A protein surface made of small alanines among acidic and polar side chains poses an awkward chemical problem. A binder has only methyl groups to cover in some places, while the carboxylates next to them need water or a suitable partner. The site here was of this kind, a mostly helical face of a DUF3775 domain-containing protein from Micrococcales.

The target sequence: MSKYSAEELDAAREAAQNAVDTATSWDYSAGETKIADKLREGLDEAQVEVEPAELERLVAEIDALSTDESAGPPTVRAATPR

The starting design, a 64-residue minibinder: MSEAFRQRLIAFLRRFISEVEELLRAERARLEADPNDARAARRFRIYQDWYRSGWRFLRRLEAA

The predicted pose of the binder on its target:
């Protein structure tokens, strides 16, 4: 039983997507550690969380843009309010 | 939605929109220097979409 409404979950996902978008606006060649730090920074500012496996996937997909920028920012599947 | 979470999202979005404004200014400057810069043109369009979407999200939160 979720303690968050559908509205809250959708808003969290949308805010996490904004954090991902911001992380992709940087120099992709910065490496996975710097990408992860920037993404965590955005998630912390929005006060939202994504699952650890989801975070790992997002970071890897952002890093991959260094070889193919046309893929665009990855899409967040789900997030929750903190 | 809790008021605390709503207010945190509003603050986050104001920073997000401000950051996107800076990204837009940077790409506009690149396009002014080289109007045929296809990468800058693509990024400018992407950032415009983020800007519109961010403002739409912010307006929804403020209207609630």
């Amino acid at each position: 039983m979720s303690k968050y409404s559908a509205e809250e979950l959708d808003a969290a996902r949308e805010a996490a997507q904004n954090a991902v978008d911001t992380a992709t606006s940087w120099d992709y060649s910065a490496g996975e550690t710097k990408i992860a730090d920037k993404l965590r920074e955005g998630l912390d500012e929005a006060q939202v969380e994504v699952e650890p496996a989801e975070l790992e996937r997002l970071v890897a997909e952002i890093d991959a843009l260094s070889t193919d920028e046309s893929a665009g920012p990855p899409t967040v599947r789900a997030a929750t309010p903190r | 939605m809790s008021e605390a979470f709503r207010q945190r999202l509003i603050a986050f979005l104001r920073r997000f929109i401000s950051e996107v404004e800076e990204l837009l200014r940077a790409e506009r400057a690149r396009l002014e220097a080289d109007p045929n810069d296809a990468r800058a043109a693509r990024r400018f369009r992407i950032y415009q979409d983020w800007y519109r979407s961010g403002w739409r999200f912010l307006r929804r939160l403020e209207a609630a």

All structures and outcomes below were computed, and none was measured in an experiment.

The binder began with two helices against the target, presenting aromatic side chains to its helical face and arginines to its glutamates. Each mutant was made from the best design so far, called the template, and compared with it.

The first replacement, Phe57Leu, brought a large predicted loss. From the binder's second helix, the phenyl ring had rested on target Ala11, Glu14 and Ala15, whereas leucine reached only Glu14. The smaller side chain probably left the alanines poorly covered, and a new salt bridge from binder Arg60 to target Asp10 did not compensate.

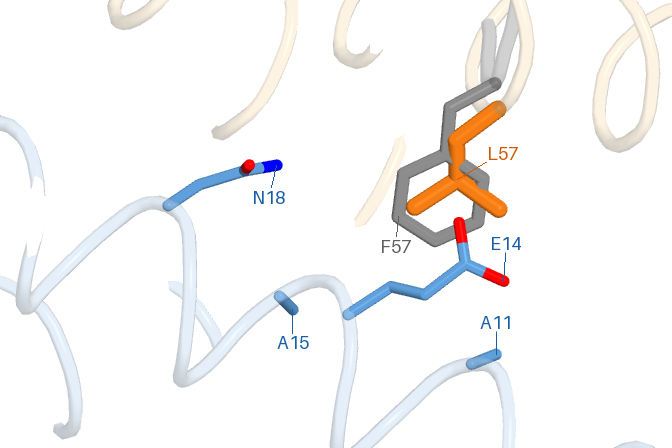
Phe57Leu, with the old side chain in gray, the new one in orange, and target Ala11, Glu14, Ala15 and Asn18 in blue. Here and below, any dashes link polar atoms that lie close in one sampled model; some don't hold up in repeat predictions, and the text doesn't count them.

With Trp50Gln, also in the second helix, the modelled interface improved. Tryptophan had touched target Asp21 and Ser25, and glutamine kept only Asp21. The binder's first helix gained contacts, Arg8 with target Ala46, Phe12 with target Ala19 and Phe16 with target Asp21, although its N-terminal end loosened. Removing a bulky ring from a polar patch may have let the helices settle better. This mutant became the template.

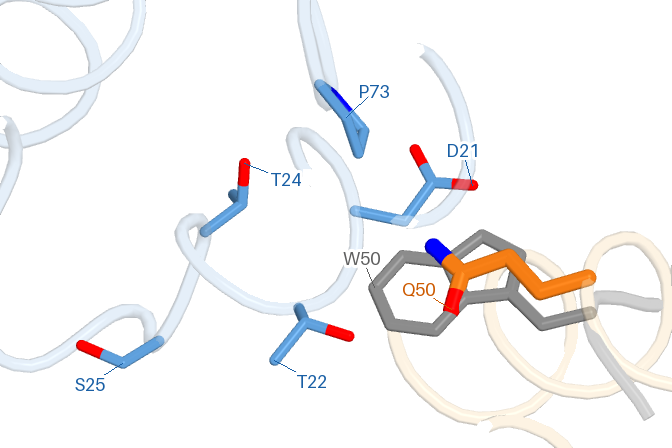
Trp50Gln beside target Asp21, Thr22, Thr24, Ser25 and Pro73.

Pairing Ser2Asn with Glu19Thr left the prediction essentially unchanged. In the binder's N-terminal loop, Asn2 made a backbone hydrogen bond to target Glu8, which serine had only grazed. In the first helix, Thr19 gave up glutamate's faint contact with target Thr22.

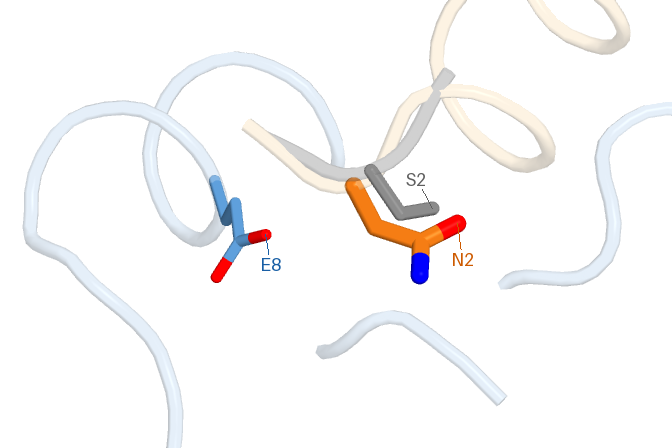
Ser2Asn next to target Glu8.

The calculation was indifferent to Arg39Met. A salt bridge from the second helix to target Glu69 became a simple packing contact, perhaps tolerated because binder Arg42 and Arg43 still paired with that carboxylate.

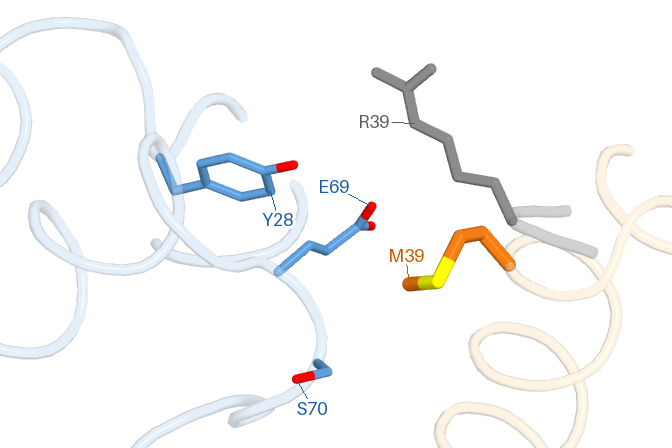
Arg39Met with target Tyr28, Glu69 and Ser70.

Phe57Tyr was disfavored by the calculation. Tyrosine stayed against target Ala11 and Glu14 and formed a hydrogen bond to the Ala11 backbone, but it no longer touched Ala15, and binder Arg60 lost its salt bridge to target Glu14. Accommodating the hydroxyl may have pulled the ring out of its best position.

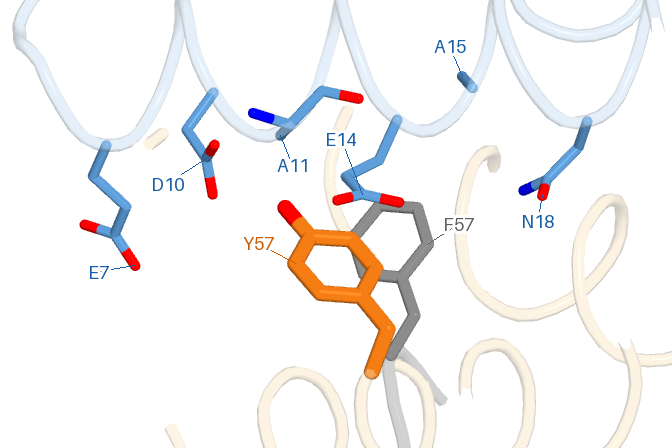
Phe57Tyr among target residues including Ala11, Glu14 and Ala15.

Arg15Asn together with Arg39Met gave neither a predicted gain nor a loss. Asn15, in the first helix, let go of target Glu45, and Met39 again lay against target Glu69. Both salt bridges therefore seemed dispensable, though a new hydrogen bond from binder Glu19 to target Thr22 may have offset some cost.

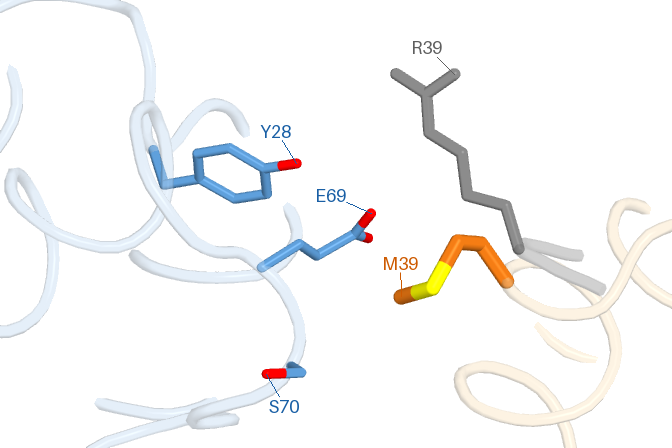
Arg39Met in the double mutant, near target Tyr28, Glu69 and Ser70.

When Arg43Lys was combined with Phe57Leu, the modelled interface deteriorated. Arg43, in the second helix, had touched target Trp26 and paired with Glu69, but lysine held neither despite its matching charge. Leu57 reached target Ala11 and Glu14 but missed Ala15. Since leucine had already been costly alone, the lysine's share remained uncertain.

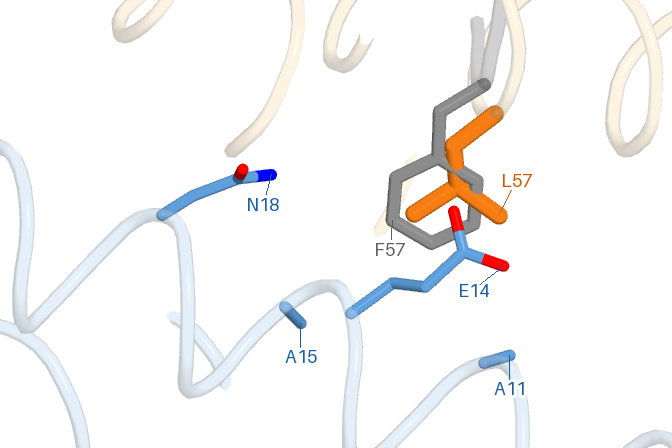
Phe57Leu in the double mutant, facing target Ala11, Glu14, Ala15 and Asn18.

Phe12Lys made little difference to the prediction. This first-helix ring had spread across target Ala15, Asn18, Ala19, Gly42, Glu45 and Ala46, while lysine engaged only Glu45, through packing and a salt bridge. The charge pair may have repaid the lost coverage. Binder Phe57 also slipped off target Ala15 here, so that contact alone was unlikely to explain the results at position 57.

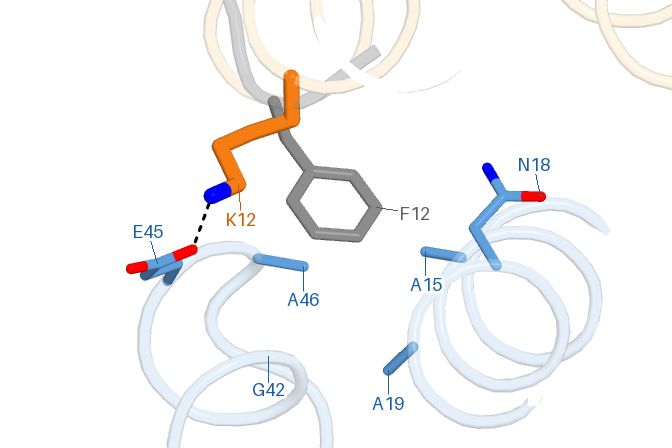
Phe12Lys with target Ala15, Asn18, Ala19, Gly42, Glu45 and Ala46.

A mutant carrying Leu9Gln and Phe57Tyr showed a predicted loss. In the first helix, Leu9 had only brushed target Ala11, Ala15 and Ala46, and glutamine hydrogen-bonded to the Ala46 backbone. Tyr57 behaved as before, bonding to the backbone of target Ala11 and leaving Ala15, while binder Arg60 again parted from target Glu14. The added hydrogen bonds were evidently not enough.

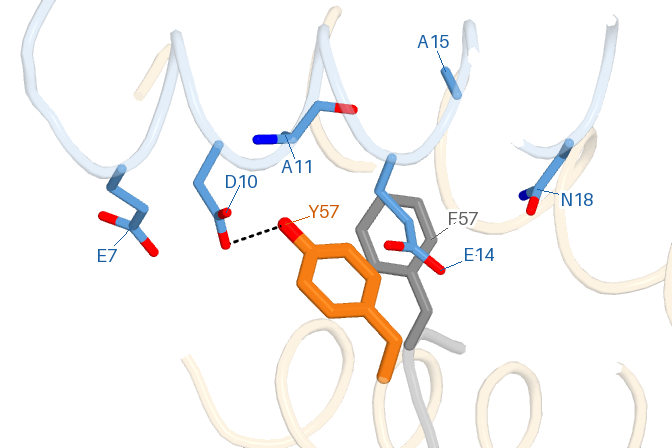
Phe57Tyr in the double mutant, near target Ala11, Glu14, Ala15 and their neighbors.

After Phe5Tyr, the modelled interface was about as good as before. Near the start of the first helix, the ring traded its packing against target Val48 and Pro81 for a hydrogen bond to the Ala46 backbone. With nearby contacts also shifting, the exchange appeared to be an even one.

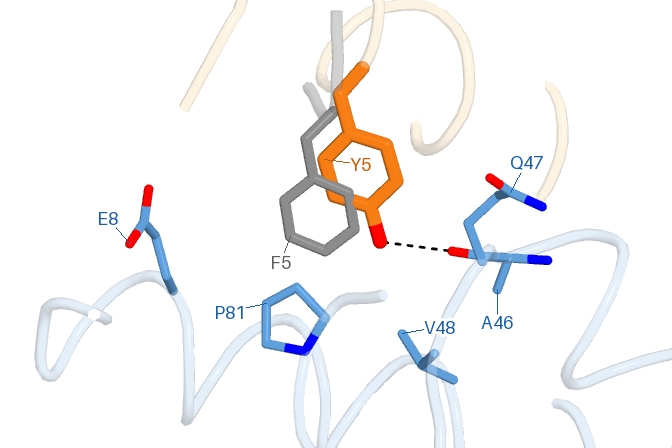
Phe5Tyr beside target Glu8, Ala46, Gln47, Val48 and Pro81.

Arg42Leu was neutral in the calculation. Leucine lay against target Glu69 and Ser70 in place of the salt bridge to Glu69. As at binder position 39, the remaining arginines probably sufficed for that charge.

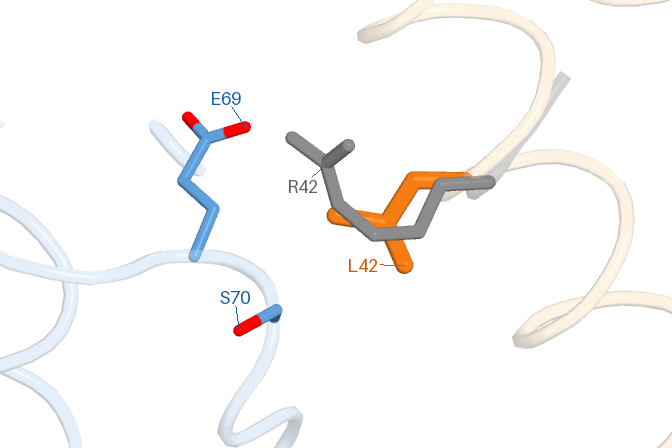
Arg42Leu next to target Glu69 and Ser70.

The combination of Met1Tyr and Phe12Met was strongly disfavored by the calculation. The binder's first residue moved from target Glu7 and Glu8 to Glu8 and Ala11. Met12 kept much of the ring's footprint but missed target Ala19 and Gly42, and binder Phe57 came off target Ala15. Methionine could not offer a salt bridge as lysine had, but either replacement might have caused the drop.

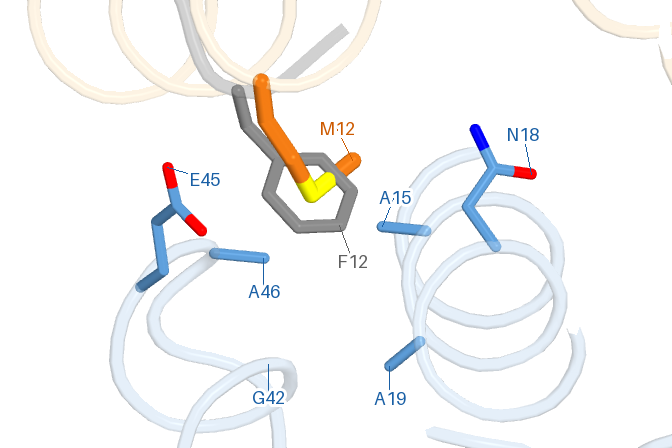
Phe12Met among target Ala15, Asn18, Ala19, Gly42, Glu45 and Ala46.

Arg8Thr with Ile46Gln produced a predicted gain. In the first helix, Thr8 kept arginine's contacts with target Ala46 and Gln47. In the second, Gln46 stayed on target Pro73 but dropped isoleucine's contact with Trp26. Binder Glu19 now packed against target Thr22 and hydrogen-bonded to it, suggesting a small adjustment in fit, although neither replacement was tested alone. Both were carried forward in the new template.

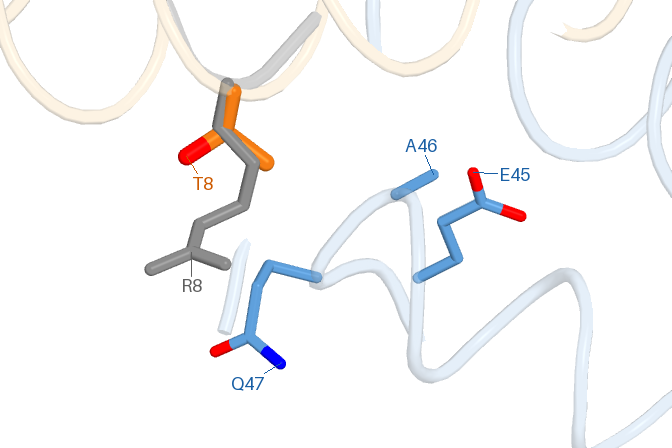
Arg8Thr beside target Glu45, Ala46 and Gln47.

With Phe12Trp and Arg43Asp, the modelled interface deteriorated sharply. Tryptophan covered most of the old patch but not target Ala19, and nearby binder Arg15 lost its salt bridge to target Glu45. Asp43 made no lasting contact where arginine had paired with target Glu69. Crowding by the larger ring and repulsion between carboxylates were both plausible causes.

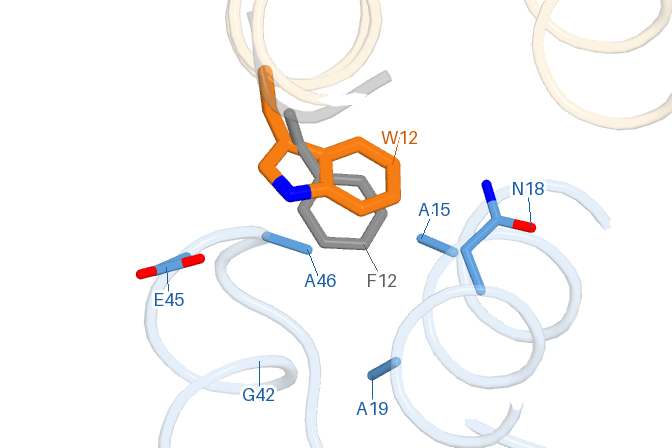
Phe12Trp facing target Ala15, Asn18, Ala19, Gly42, Glu45 and Ala46.

Leu13Met came out level with the template. Methionine turned a glancing contact between the first helix and target Asn18 into fuller packing, with no predicted benefit.

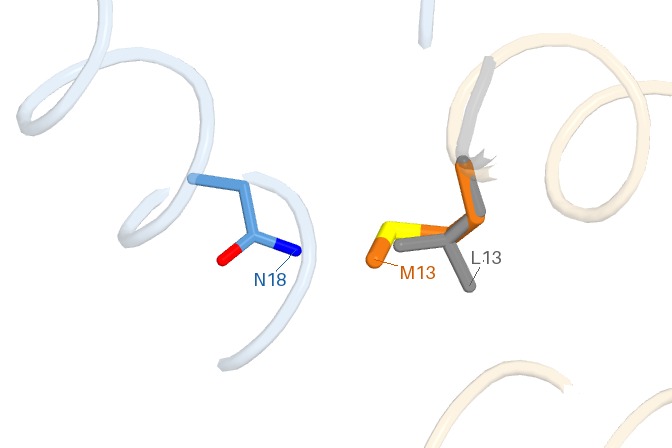
Leu13Met next to target Asn18.

Leu9Trp caused a large predicted loss. Leucine had sat just within reach of target Ala11, Ala15 and Ala46, and with tryptophan the binder could not be placed reliably at all. The indole may have been too large for the space, but there were no trustworthy contacts to confirm this.

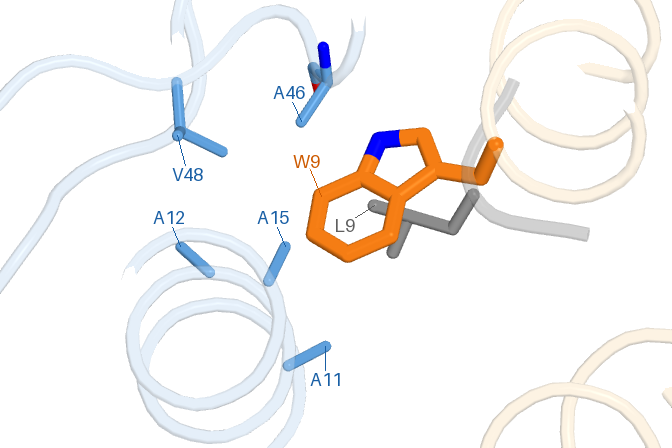
Leu9Trp with target Ala11, Ala12, Ala15, Ala46 and Val48.

Making Phe5Gln and Phe12Ala together was heavily disfavored by the calculation. Phe5 had covered target Val48 and Pro81, and Phe12 the patch around target Ala15 and Ala46. Neither new side chain kept a stable contact, and the binder adopted a different pose, suggesting that the rings had jointly helped to locate the first helix.

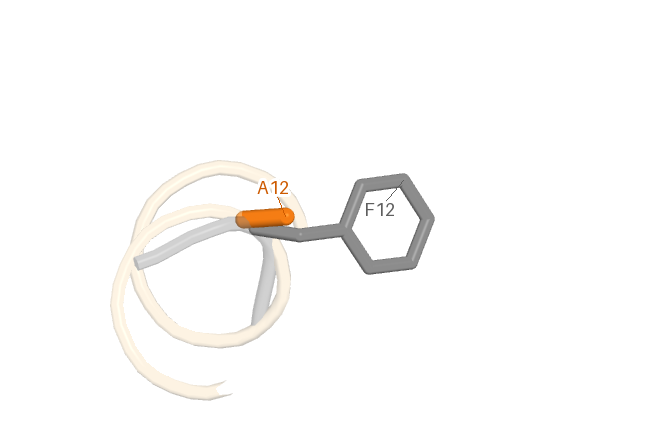
Phe12Ala, with the old binder laid onto the new pose and no target residue close enough to be drawn.

Phe12Leu plus Gln50Lys led to a steep predicted loss. Leu12 held target Glu45 and Ala46 but left Ala15, Asn18 and Ala19, while Lys50 added a salt bridge to its contact with target Asp21. Binder Thr8 lost its contacts, and binder Phe16, Val20 and Leu23 met target Trp26. The first helix seemed to have shifted, though either replacement could have been responsible.

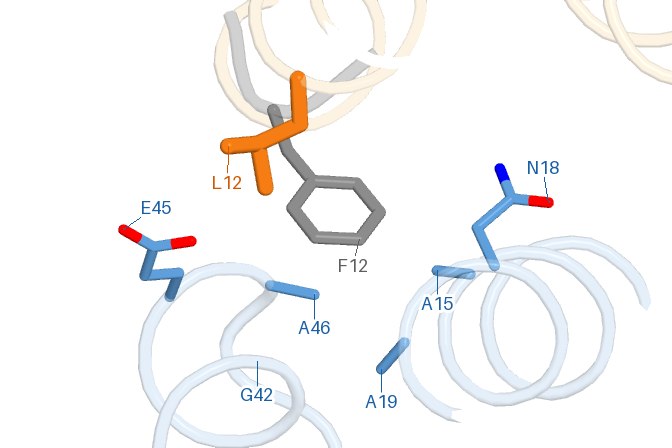
Phe12Leu near target Ala15, Asn18, Ala19, Gly42, Glu45 and Ala46.

The best design overall thus carried Arg8Thr, Ile46Gln and Trp50Gln. The calculation favored it strongly over the start, and its interface was predicted with confidence.

Its sequence: MSEAFRQTLIAFLRRFISEVEELLRAERARLEADPNDARAARRFRQYQDQYRSGWRFLRRLEAA

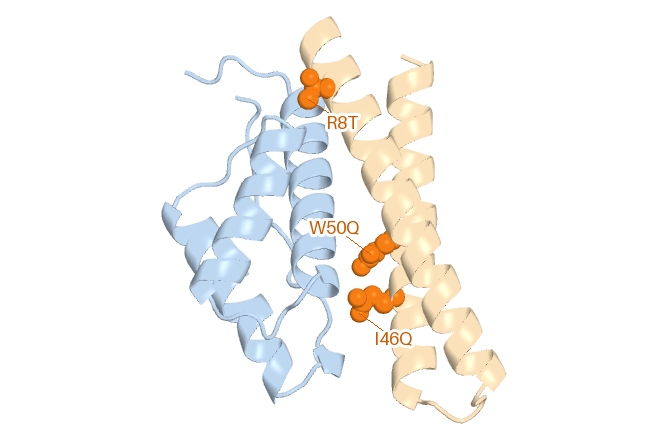
The whole final complex, with the target in pale blue, the binder in pale orange, and the side chains from Arg8Thr, Ile46Gln and Trp50Gln as orange spheres.

Against this target, the predictions favored phenyl rings over the small nonpolar patches. The clearest case was binder Phe57 on target Ala11, Glu14 and Ala15, where both leucine and tyrosine fell short. Binder Phe5 and Phe12 appeared to seat the first helix, although tyrosine at 5 and lysine at 12, each bringing a polar interaction, were tolerated.

Around those rings, the predictions favored modest polar side chains: glutamine at binder position 50 beside target Asp21, and, as a pair, threonine at 8 and glutamine at 46. Arginines faced target Glu14, Glu45 and Glu69, but those at binder positions 15, 39 and 42 could be replaced without predicted cost. The choices to avoid were tryptophan at 9 or 50 and the removal of both rings at 5 and 12. Replacing binder Arg43, or putting methionine, leucine or tryptophan at 12, also looked risky, though those predicted losses were seen only alongside a second replacement.